# A helical minibinder on the chemotaxis protein CheW

An arginine on a loop of CheW, a chemotaxis protein from Clostridium sp. 'deep sea', formed the only salt bridge with the starting minibinder, whose 87 residues otherwise met the target through packing and hydrogen bonds. All structures and outcomes here were computed, and none was tested by experiment.

Target: MITSALDGKHLTFELGTETYGIDIAYVRQIISIIDITKIPEQPNYVKGVINLRGEIIPIVDLRLKFGKPEKTYDEKTCIIILDVKKQSVGVIVDNVAEVITLKNEEISDIPEFNHGTSNNFIHGIGRQKKEVFILLKCAELVKLGITE

Starting binder: SRKAKMILLMFLVKLLNAGNPERGEEYLREIGGVDIEDYNEETEKKYKKIVERFIEEAEEEEDIEIDDEEREELVEEMLDQIREFLQ

Computed backbone of the complex, before any changes:
Amino acid sequence: MITSALDGKHLTFELGTETYGIDIAYVRQIISIIDITKIPEQPNYVKGVINLRGEIIPIVDLRLKFGKPEKTYDEKTCIIILDVKKQSVGVIVDNVAEVITLKNEEISDIPEFNHGTSNNFIHGIGRQKKEVFILLKCAELVKLGITE
Amino acid sequence: SRKAKMILLMFLVKLLNAGNPERGEEYLREIGGVDIEDYNEETEKKYKKIVERFIEEAEEEEDIEIDDEEREELVEEMLDQIREFLQ
């Protein structure tokens, strides 16, 4: 059934020792890290923009957004291009991992009263085969792009 | 290898989004310019050409080269994913 093909599907990726997941329905494509054109007067996690086949896409570094130490980009570093409601952003991640399917019972909610810098971005916690995945809200990630 | 894994993930993003309710059967035609049908001997040849072209395009864009043995494994895995998608 075509309508169920995406149900529970997540693309997983790594930032440091933690594994994250995003709903694959919002993923446009994955590319290896490429040169980024820096834009002045932006938060440190806004690395700039890239020109992808004529489209200008803002690029953010999720390690820096989540307060993790800066890391020199290497051959594992990827940009995941996300699309949500006509908004696009590329997010830099340490490594892409796999596509997994999470059932509703494998996802736990997180209390909204969290005090961390990442609490607006977390949809929930996935658990499967003793692995833990921090699930992110793609709608909030695309808002990290360049603002006026 | 990591390069083949990346190509497989790029392909899975495209294939699984072909089942996106907002994109429906219209998006299926964009994966290879063919109607998605049952998996049989005749359609397998069409799907094999689609996945081989996808790999070639990914190699060119990423400036990488997959060796012949690894390419065969990747093609078979991508065909398996198409078979699973059509169930």

Each step made one or two replacements in the reference, the best binder up to that point.

## The flanking helices

The first step, E62T, replaced a helix 3 glutamate that hydrogen-bonded to the target's S32. With E62T, the binder was predicted to grip the target worse. Threonine only grazed S32, probably being too short to keep the bond.

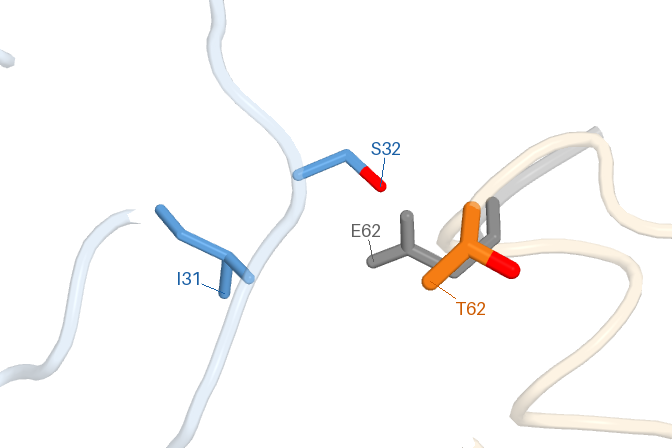
E62T near the target's I31 and S32, with the old side chain gray, the new one orange and target residues blue. Each close-up shows one of several predicted models, with close polar atoms joined by dashes; the description keeps to bonds found in a majority of the models.

F85N removed a helix 4 ring that rested on the target's A5. It weakened modelled binding. Asparagine merely brushed the target's K9, and the binder's N20 left the target's L6, although the binder's R23 gained a hydrogen bond to the backbone of the target's A25. A small polar group seemed a poor substitute for nonpolar cover.

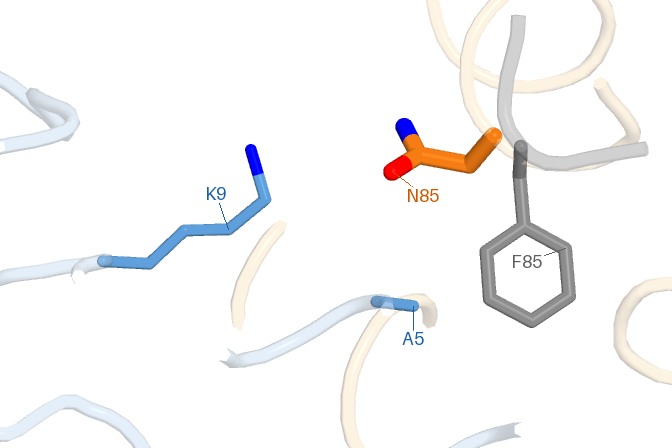
F85N near the target's A5 and K9.

## The face of helix 1

L9I altered a leucine lying against the target's strand residues V96 and E98. Predicted affinity fell. Isoleucine kept V96 but lost E98, and the same R23 bond appeared without compensating. Branching closer to the backbone may have shortened its reach.

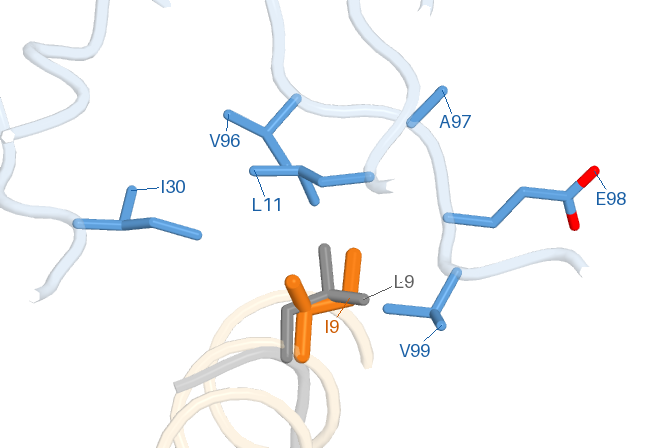
L9I among the target's V96, A97, E98 and V99.

K5F and E62W came together. The lysine had packed against the target's A97 and bonded to its backbone, while the glutamate had bonded to the target's S32. The modelled association deteriorated sharply, and the binder could not be placed reliably. Both sites had traded flexible polar chains for bulky rings, and either might have been responsible.

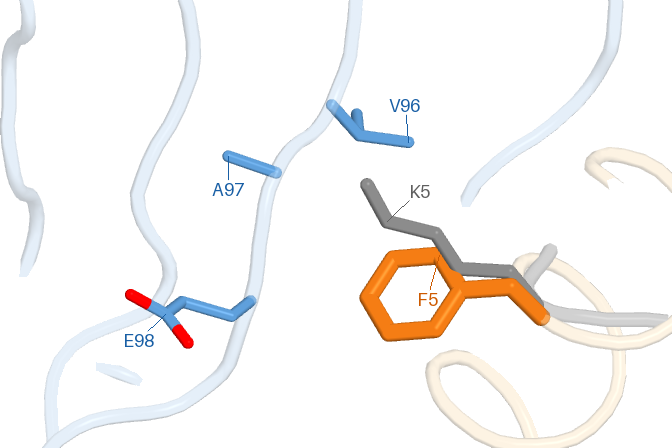
K5F, overlaid on the earlier pose, beside the target's V96, A97 and E98.

R2D was paired with V13W. The arginine had touched the target's K76 and bonded to the backbone of its E75; the valine had nestled among the target's I24, V27 and I30. This binder was predicted to grip far worse, with no dependable pose. Tryptophan might have overfilled the hydrophobic patch, but the charge reversal could equally have contributed.

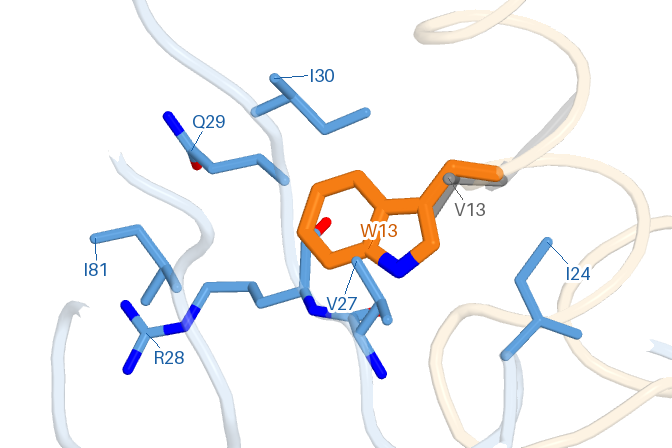
V13W, overlaid on the earlier pose, among the target's I24, V27 and I30.

N17D changed an asparagine that hydrogen-bonded to the backbone of the target's I24. It greatly weakened predicted binding and left the docking uncertain. Aspartate has almost the same shape but cannot donate a hydrogen bond, so it probably set a negative charge against a backbone carbonyl.

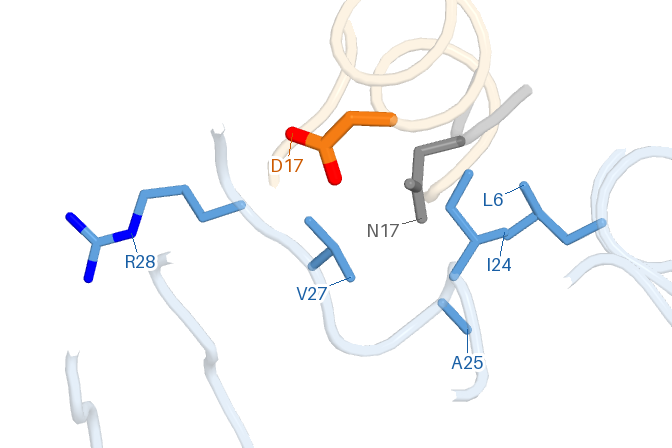
N17D near the target's I24, A25 and V27.

V13A trimmed the valine seated among the target's I24, V27 and I30. Computed affinity dropped steeply, and no trustworthy pose emerged. Losing two methyl groups presumably left a gap against these nonpolar residues.

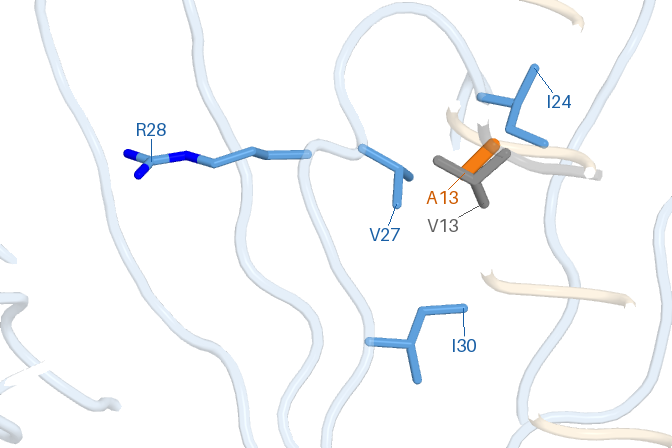
V13A facing the target's I24, V27 and I30.

## Helix 1 and the loop beyond it

E25R reversed the charge of a loop residue that had no lasting contact with the target. The association seemed to deteriorate in the model. Arginine made no steady contact either, so the contacts offered no explanation.

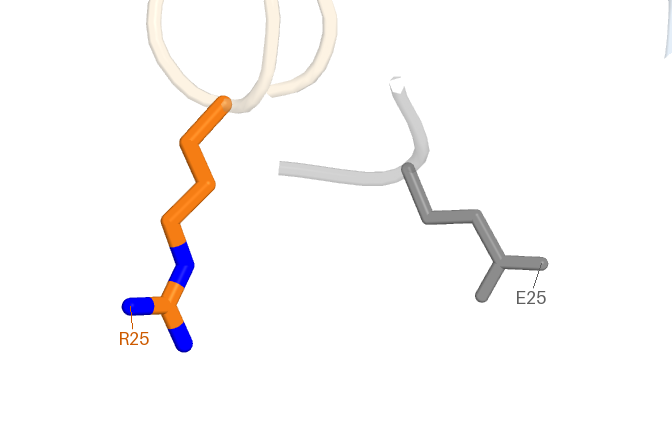
E25R, with the old binder overlaid on the new pose and no target residue near enough to draw.

L9W and N17I replaced the leucine on the target's V96 and E98 and the asparagine bonded to its I24 backbone. The predicted grip was much worse, and the binder's position became unreliable. Crowding by tryptophan and the loss of a hydrogen-bond donor were both plausible causes, but could not be separated.

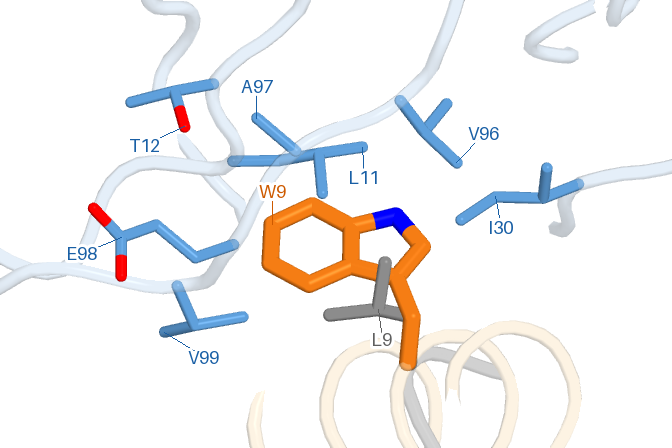
L9W, overlaid on the earlier pose, near the target's V96, E98 and V99.

G19N and P21E altered a loop glycine that skimmed the target's I2 and T3, and a proline with no steady contact. The pair weakened computed binding. Neither new residue engaged the target. The binder's R23 bonded to the target's A25 backbone, but its N20 and F85 came away from the target's L6 and A5. Glycine and proline often set a loop's shape, which may have shifted here.

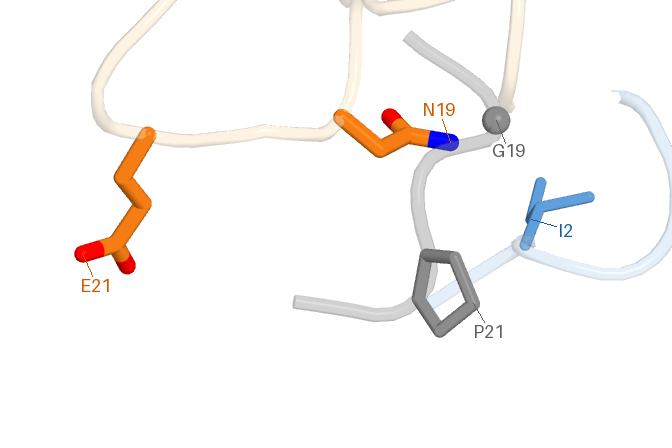
G19N and P21E, with the old binder overlaid on the new pose, near the target's I2.

K5R and R23F replaced the lysine at the target's A97 and a loop arginine that had no steady partner in the reference. Predicted affinity improved, and this design became the reference. R5 kept the backbone bond to A97 but not the packing, while F23 settled against the target's V27, R28 and D83. The binder's N17 gained packing on the target's A25, and its N20 and F85 lost their contacts. The ring's new footing was a likely source of the gain, although neither replacement was tried alone.

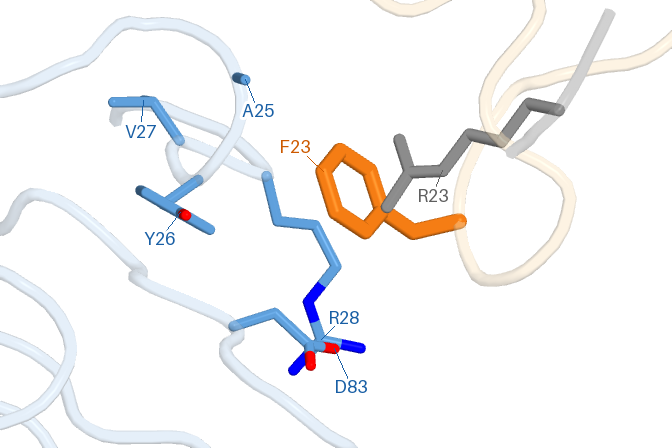
R23F, with the old binder overlaid on the new pose, beside the target's V27, R28 and D83.

F23V and E61Q replaced that ring on the target's V27, R28 and D83, together with the helix 3 glutamate salt-bridged to its R53. The modelled association deteriorated markedly. Valine scarcely reached D83, and glutamine only grazed the target's I31. The binder's N17 left the target's A25, while its K14 bonded to the target's R28 backbone and its L16 met the target's I24. These gains apparently could not offset losing both ring and salt bridge, whose separate shares remained unknown.

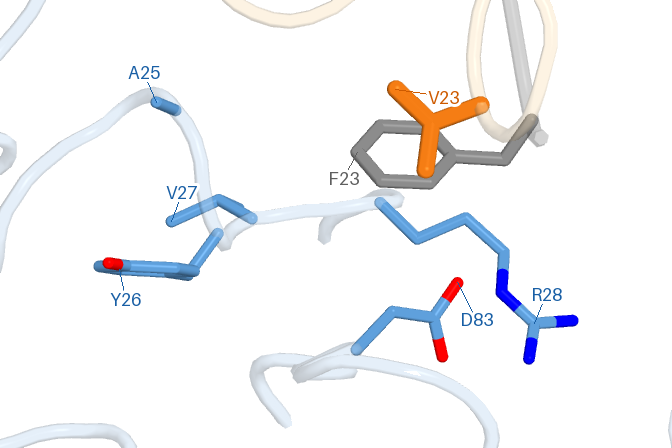
F23V near the target's V27, R28 and D83.

## Helix 2 and the polar contacts

G33N replaced a helix 2 glycine that made no regular contact with the target. With G33N, the binder was predicted to grip better, and it became the reference, carrying K5R and R23F forward. Asparagine also stayed clear of the target. The contacts did not explain the gain, which might have arisen within the binder's own fold.

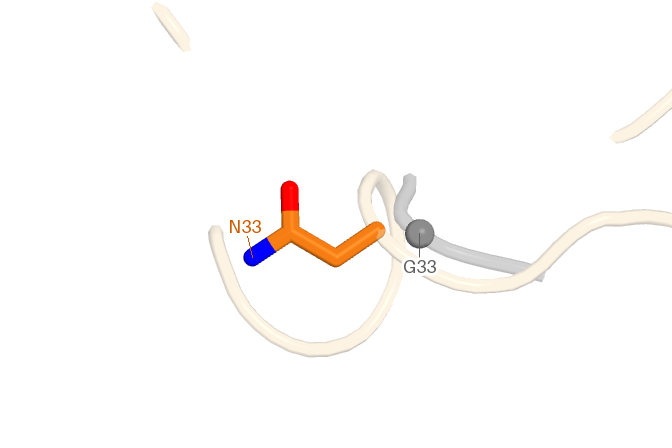
G33N, with no target residue near enough to draw.

N17S was combined with E62R. In this reference, the asparagine bonded to the backbones of the target's I24 and V27 and touched its A25. The glutamate packed against the target's I31 and S32, bonding to both the side chain and backbone of the serine. The pair severely weakened predicted binding, leaving no credible pose. Serine was probably too short to bridge two backbone groups, and arginine could not accept hydrogen bonds as glutamate had; either could have been decisive.

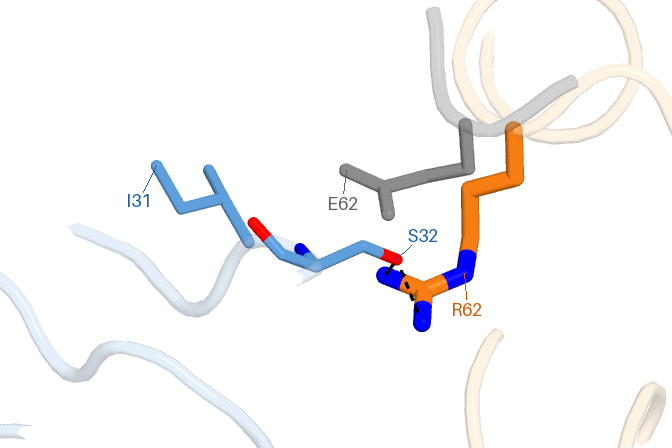
E62R beside the target's I31 and S32.

R2D was then tried alone, replacing an arginine that now lay against the target's K76 and hydrogen-bonded to its N95. Computed affinity fell sharply. Aspartate formed a salt bridge with K76, but the packing and the N95 bond disappeared, and the binder's L16 left the target's L6. Arginine's reach and hydrogen bonding apparently mattered more than pairing opposite charges at this spot.

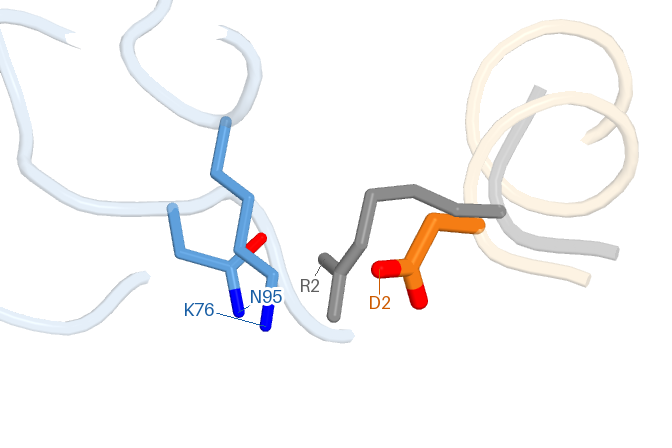
R2D near the target's K76 and N95.

## The loop against the target's strand

F23L exchanged the ring on the target's V27, R28 and D83 for an aliphatic side chain. The association seemed to deteriorate in the prediction. Leucine kept R28 and D83 but lost V27. The binder's K14 again bonded to the target's R28 backbone, and its L16 lost the target's L6. As with valine, a smaller side chain covered less of the patch, suggesting that the broad ring fitted it better.

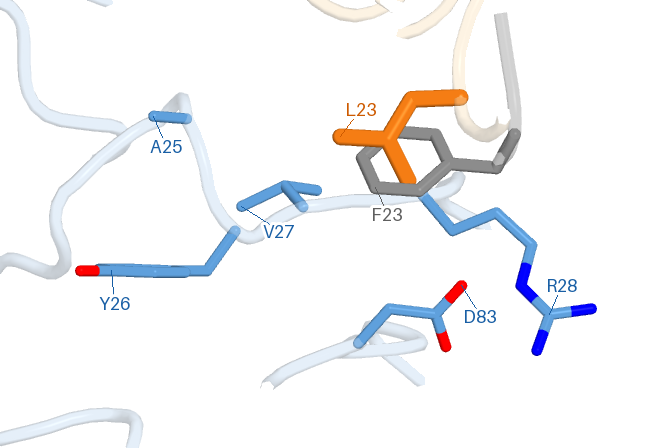
F23L beside the target's V27, R28 and D83.

## The interface as a whole

The best design carried K5R, R23F and G33N. It was predicted to bind far better than the start, and its interface was modelled with confidence.

Final binder: SRKARMILLMFLVKLLNAGNPEFGEEYLREIGNVDIEDYNEETEKKYKKIVERFIEEAEEEEDIEIDDEEREELVEEMLDQIREFLQ

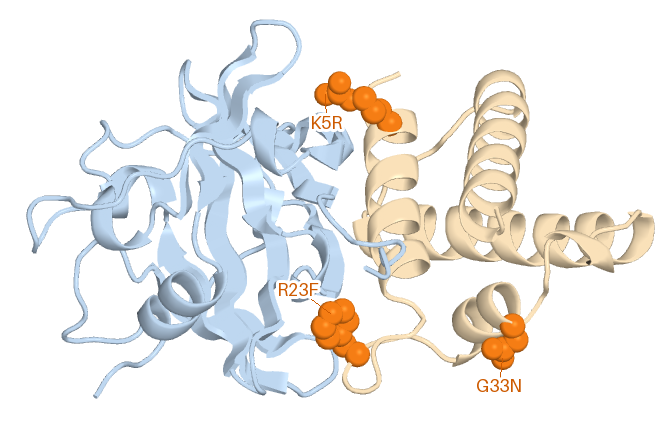
The final complex, with the target pale blue, the binder pale orange and the side chains that differ from the start as orange spheres.

The predictions favored closely fitted nonpolar side chains on the binder: valine at position 13 against the target's I24, V27 and I30, leucine at 9 across its V96 and E98, and phenylalanine at 23 over its V27, R28 and D83.

Among polar residues, they favored asparagine at 17 for the target's I24 and V27 backbone, arginine at 2 for its K76 and N95, and glutamate at 62 for its S32. Glutamate at 61, facing the target's R53, also seemed worth keeping, though it was only changed in a pair. Asparagine at 33 helped without touching the target.

They disfavored smaller side chains at 13, 23 and 62, isoleucine at 9, and aspartate at 2 or 17. Away from the main contacts, they disfavored arginine at 25, asparagine at 85 and joint replacement of the loop's glycine and proline. Every design given a tryptophan at the interface fared much worse, although each also carried a second replacement.